# Fitting a minibinder to a FemA/FemB family protein

The target is a peptidoglycan bridge formation glycyltransferase of the FemA/FemB family from Clostridioides difficile, possibly a single domain of it: ETVLELSKYKEDILANFKYSKRRDFKYSLKNNLTFKRLYSDEDIVCFFNLLSNCLDSKGAKVIHSVEELLEFKNNRLKDIVEFYAVYIDDIMICGSMVFNFQERVYHTQYLASNSTYNKYYPMIFLYYNLIKDALERNFKYLSFGISTLNRGKYLDEGLATFKEGFGSSAICNRTYYKNINK

The starting design is a 67-residue minibinder: SIYERIEEIIEVFAEFYGVDIEDVDVRFTRNDDSVRVTITAIDESSGEEVEFSIILPFEEGETFSLN

The binder's first helix lies against a largely hydrophobic patch that includes target F72, L77, I80, F99 and F101, with polar R76 and Q102 alongside. Its third strand runs past target H107, Y141 and I171. All structures here are computer models, and every binding outcome is a prediction drawn from them. Each step edits the best design so far, called the incumbent.

## 1. E8Y and F16Q

Both edits fall in the binder's first helix. E8 hydrogen-bonds to target Q102, while F16 nestles among target H64, F72, L77, M97, F99, Q109 and Y110.

The pair is predicted to destabilize the complex and is dropped. Y8 lies against F101 and Q102 without the hydrogen bond. Q16 hydrogen-bonds to H64 but no longer reaches L77, M97, Q109 or Y110. A polar amide probably fills this greasy pocket poorly, though either edit could be responsible.

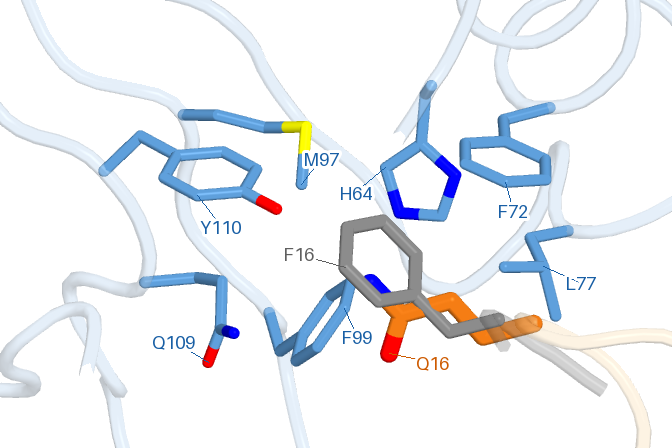
Binder edit F16Q among target H64, F72, L77, M97, F99, Q109 and Y110, with the old side chain gray, the new one orange and target residues blue. Only one of the repeated predictions is pictured each time, with dashes for its possible hydrogen bonds; the text follows the consensus of the predictions, so the two can differ.

## 2. S53E

Binder S53, on the third strand, rests against target I146.

Glutamate is expected to leave affinity about unchanged, so the incumbent stays. E53 also touches I146, and its charge finds no partner, which may explain the indifference.

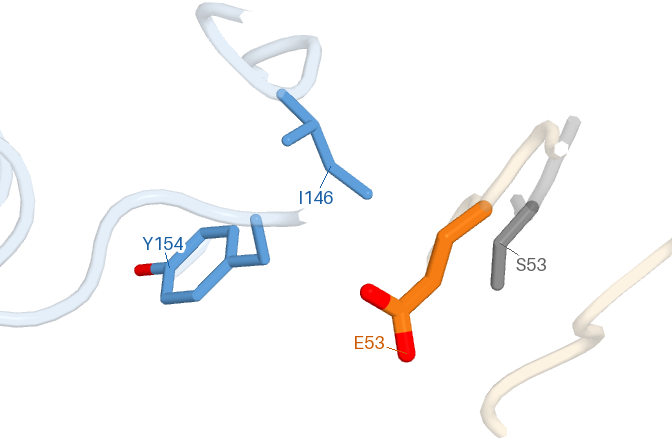
Binder edit S53E with target I146 and Y154.

## 3. F52L

On the same strand, binder F52 presses against target F99, F101, H107 and Q109.

Leucine is predicted to boost binding, and this design becomes the incumbent. L52 touches only F99 and H107, but the neighboring helix gains contacts. Binder V12 reaches target L77, while binder R5 forms a backbone hydrogen bond with target Q102 and escapes the like charge of target R104. A somewhat smaller hydrophobic side chain may let the helix settle more comfortably.

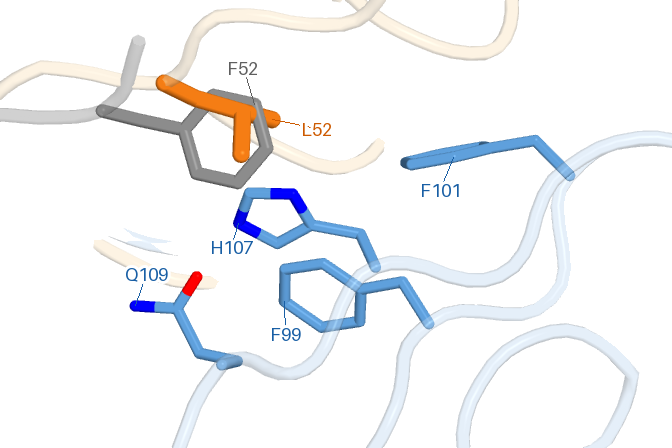
Binder edit F52L with target F99, F101, H107 and Q109.

## 4. I9L and L52V

Binder I9, in the helix, contacts target F101, and binder L52 contacts target F99 and H107.

Together the edits are expected to reduce affinity, and neither is kept. L9 still meets F101, but V52 loses F99, and binder F13 now touches both target rings. Valine may be too short where leucine fits, although the edit at position 9 could also contribute.

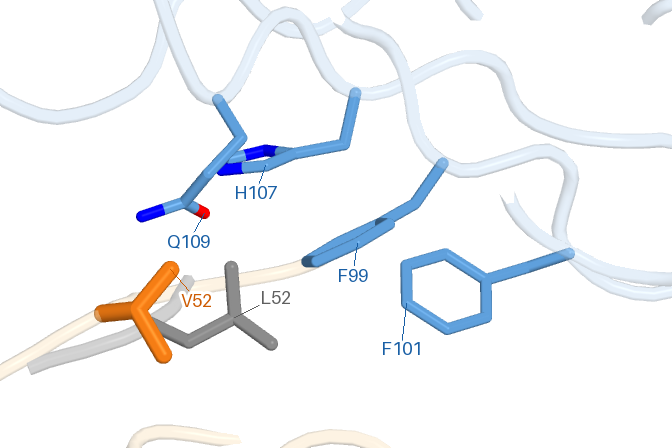
Binder edit L52V with target F99, F101, H107 and Q109.

## 5. D25Y

Binder D25, on the first strand, only grazes target N179.

Predicted binding holds steady with tyrosine, and the incumbent remains. Y25 does lie against N179, but a ring beside a polar loop residue probably buries little hydrophobic surface.

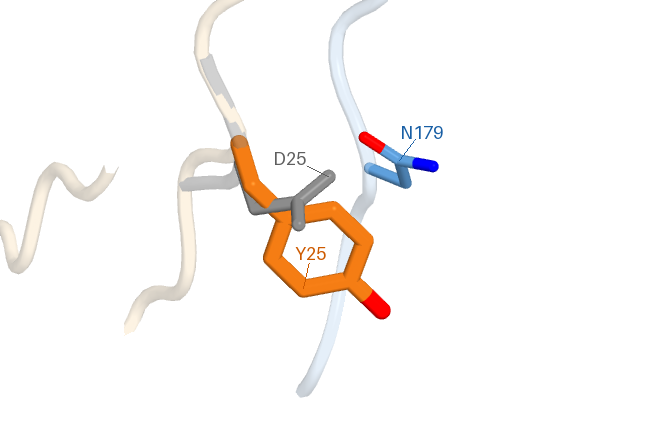
Binder edit D25Y beside target N179.

## 6. E51R

Binder E51, on the third strand, sits close to another negative side chain, target E1.

The charge reversal is predicted to stabilize the complex and is carried forward. R51 forms a salt bridge with E1, and binder E48 regains an earlier one with target R151. Exchanging repulsion for attraction is the likely benefit.

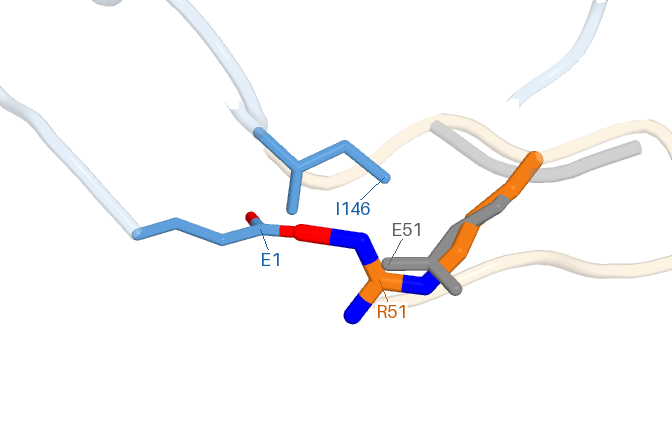
Binder edit E51R with target E1 and I146.

## 7. S34N and I55L

Binder S34, on the second strand, has only marginal contact with target Y141. Binder I55, on the third, leans on target V3, Y141 and I171.

The combination is expected to enhance affinity, and both edits enter the incumbent. N34 hydrogen-bonds to Y141, L55 keeps the same partners, and binder E8 now touches target I80. The longer reach of asparagine is a plausible cause, but a better-fitting leucine could matter too.

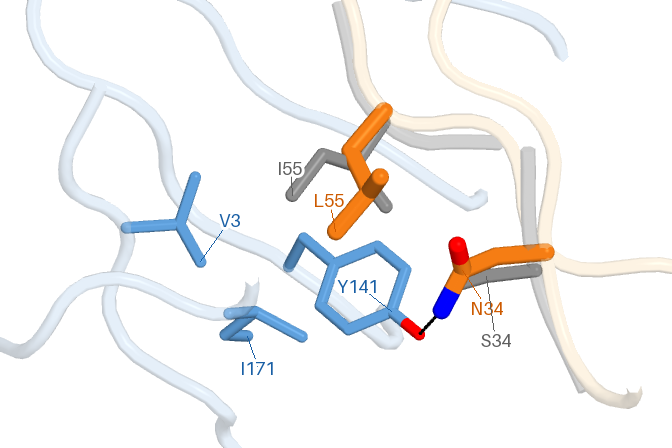
Binder edits S34N and I55L with target V3, Y141 and I171.

## 8. I9V

This edit trims a methyl group from binder I9, the helix residue resting on target F101.

The modeled complex is about as stable as before, and isoleucine stays. V9 still reaches F101, suggesting that the methyl is dispensable. Binder R5 loses a hydrogen bond to target Q102, while binder T29 and N31 gain hydrogen bonds to target N173 and C172, respectively.

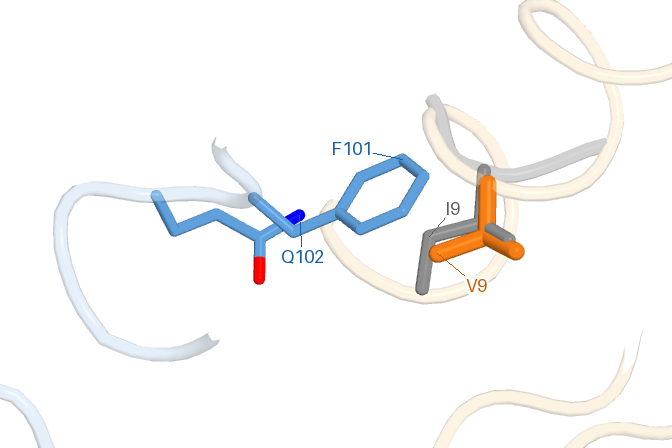
Binder edit I9V with target F101 and Q102.

## 9. I9V and E59L

The same trim beside target F101 is paired with an edit to binder E59, a loop residue that forms a salt bridge with target R104.

Little change in affinity is expected, and the pair is set aside. V9 keeps F101, and L59 lies against R104 with no charge to offer. Since I9V alone is neutral, the salt bridge seems either to add little or to be compensated by the new packing.

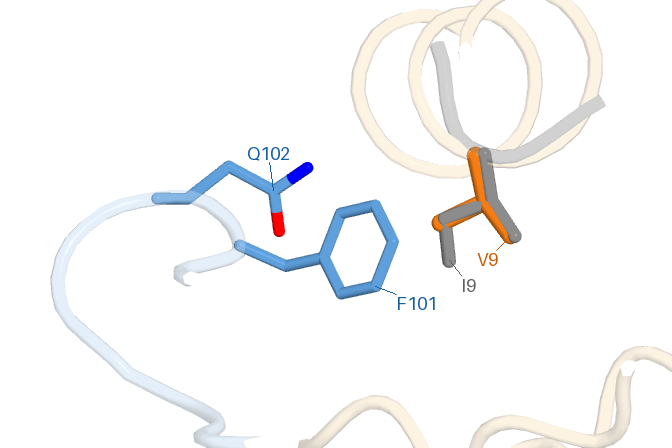
Binder edit I9V, from this pair, near target F101 and Q102.

## 10. I9V and I54V

Here two binder isoleucines are shortened: I9, against target F101, and third-strand I54, against target F101 and H107.

Binding is again predicted to be much the same, leaving the incumbent in place. Both valines touch F101, though V54 loses H107. Modestly smaller hydrophobic side chains apparently cover the F101 ring well enough.

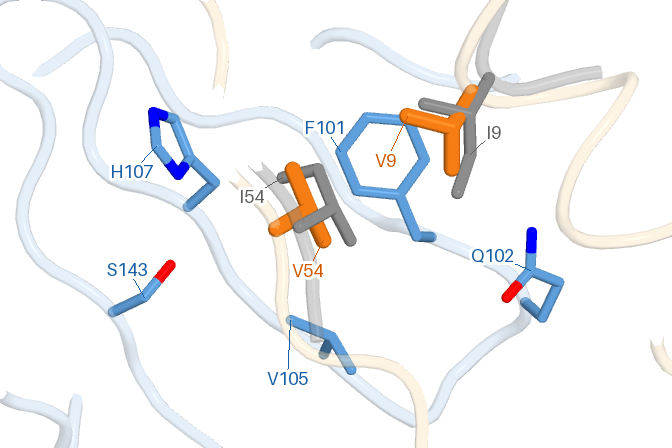
Binder edits I9V and I54V with target F101, Q102, V105, H107 and S143.

## 11. S46T

Binder S46 lies in a loop and makes no lasting contact with the target.

Threonine leaves predicted affinity essentially level and is not adopted. T46 merely brushes target R151, so it is probably too peripheral to matter.

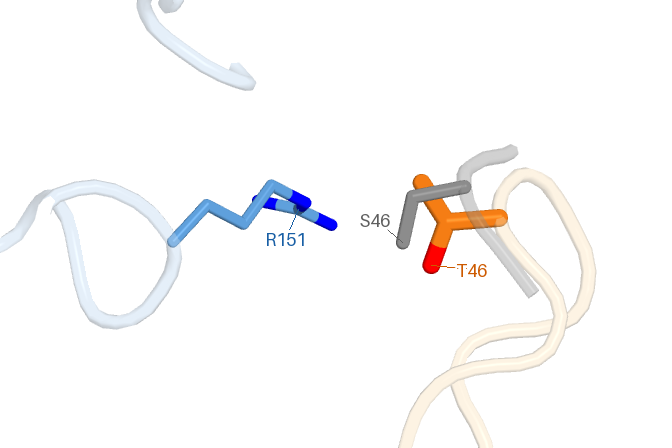
Binder edit S46T near target R151.

## 12. R5T

Early in the helix, binder R5 lies against target Q102 and hydrogen-bonds to it through both backbone and side-chain interactions.

This edit is predicted to diminish binding, so arginine is retained. T5 gives up Q102 and touches target R104 instead. Farther away, binder N34 and L55 lose target Y141, and binder R51 loses its salt bridge with target E1. The long arginine may help set the position of the whole binder.

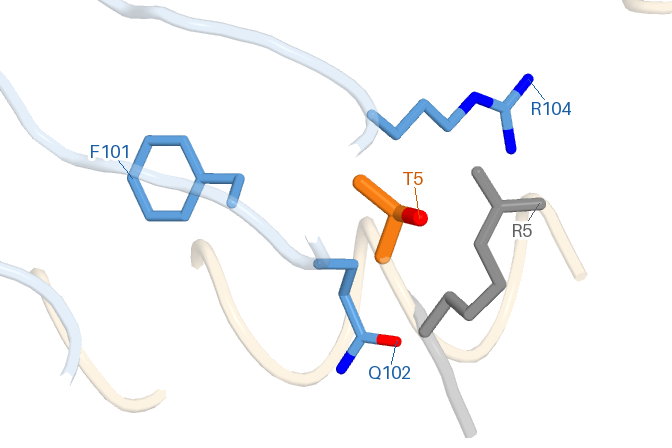
Binder edit R5T with target F101, Q102 and R104.

## 13. F16M and I54L

Binder F16 occupies the pocket that includes target F72, L77, M97, F99 and Y110, while binder I54 contacts target F101 and H107.

The pair is predicted to destabilize the complex severely and is discarded. The model yields no reliable placement for the new side chains, so their contacts cannot be read. Flexible methionine may be a poor substitute for a flat ring, which would agree with step 1, but I54L may share the blame.

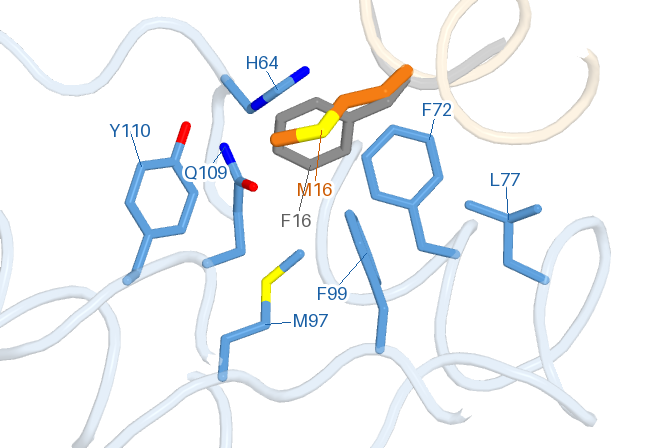
Binder edit F16M with target H64, F72, L77, M97, F99, Q109 and Y110.

## 14. V12A

From the helix, binder V12 reaches target L77, I80, F99 and F101.

Alanine is expected to have little effect on affinity, and the incumbent is unchanged. A12 keeps only F101, while binder L66 picks up target K178. The contacts do not explain why so much lost packing costs so little.

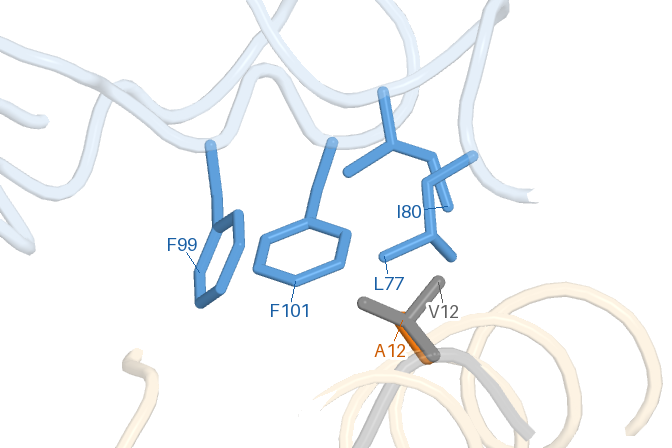
Binder edit V12A with target L77, I80, F99 and F101.

## 15. N31W

Binder N31, on the first strand, skims target I171, N173 and T175.

Tryptophan is expected to reduce affinity and is rejected. W31 lies against target I171, C172 and N173, yet binder R5 loses a hydrogen bond to target Q102. That loss also occurs in neutral steps, so it is not a sufficient explanation. The bulky ring may simply fit this partly polar edge poorly.

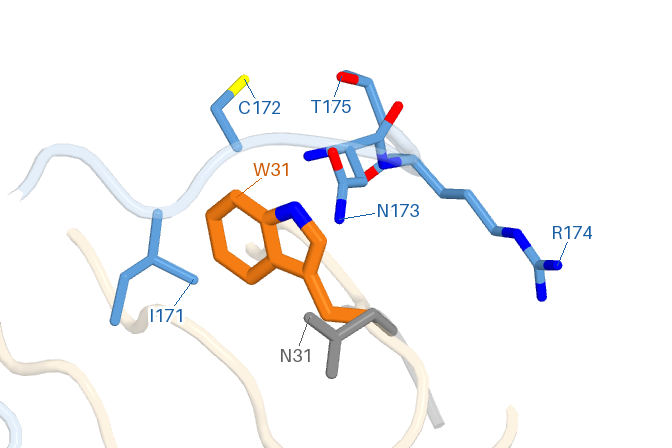
Binder edit N31W with target I171, C172, N173, R174 and T175.

## 16. S53H and E59D

In the incumbent, binder S53 hydrogen-bonds to target E1, and binder E59 pairs with target R104.

These edits are predicted to diminish binding and are not kept. D59 preserves the salt bridge, but H53 makes only glancing contact with target E1 and H107. Binder R51 loses its bridge to E1, and binder R5 drifts back toward the like charge of R104. Disruption around E1 is a plausible cause, though the two edits cannot be separated.

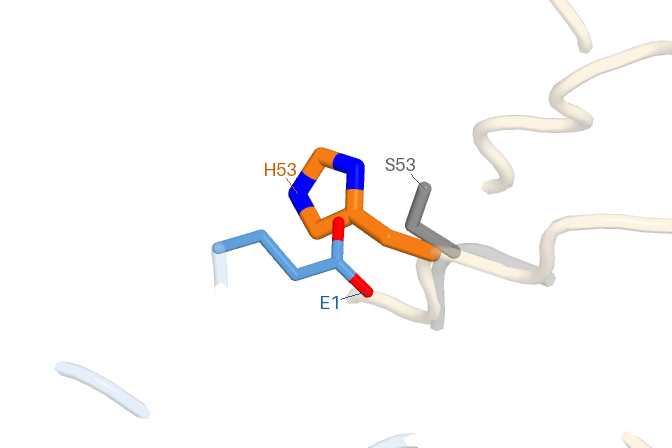
Binder edit S53H beside target E1.

## The resulting design

The best design is the incumbent from step 7, carrying S34N, E51R, F52L and I55L: SIYERIEEIIEVFAEFYGVDIEDVDVRFTRNDDNVRVTITAIDESSGEEVRLSILLPFEEGETFSLN

It is predicted to bind far better than the starting design, and its interface is modeled with confidence.

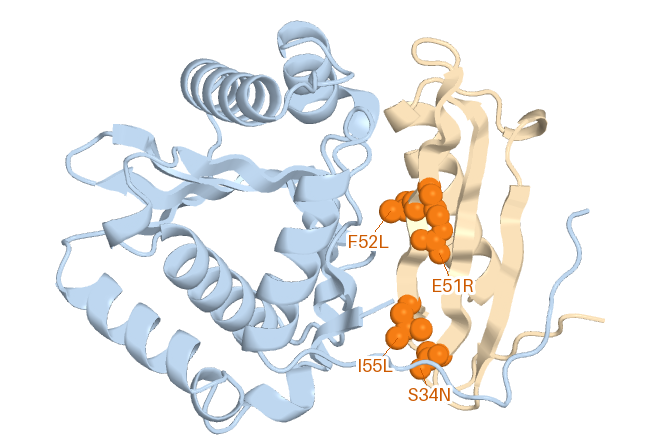
The whole final complex, with the target pale blue, the binder pale orange and side chains that differ from the start as orange spheres.

## What this target wants from a binder

The predictions favor a helix and strand that together cover the hydrophobic patch around target F99 and F101. Phenylalanine at binder position 16 appears to be the anchor, although its replacements were tested only alongside other edits. Leucine is preferred to phenylalanine at 52, while positions 9, 12 and 54 tolerate somewhat smaller hydrophobic side chains.

Around this core, the models favor arginine at binder position 5 for target Q102, and arginine at 51 for target E1. Asparagine at 34 and leucine at 55 are favored as a pair beside target Y141.

The predictions argue against a negative charge at binder position 51, threonine at 5 and tryptophan at 31. More tentatively, they disfavor replacing the ring at 16, shrinking 52 to valine or putting histidine at 53. The extra peripheral contact tried at 25 and 46 brings no predicted gain.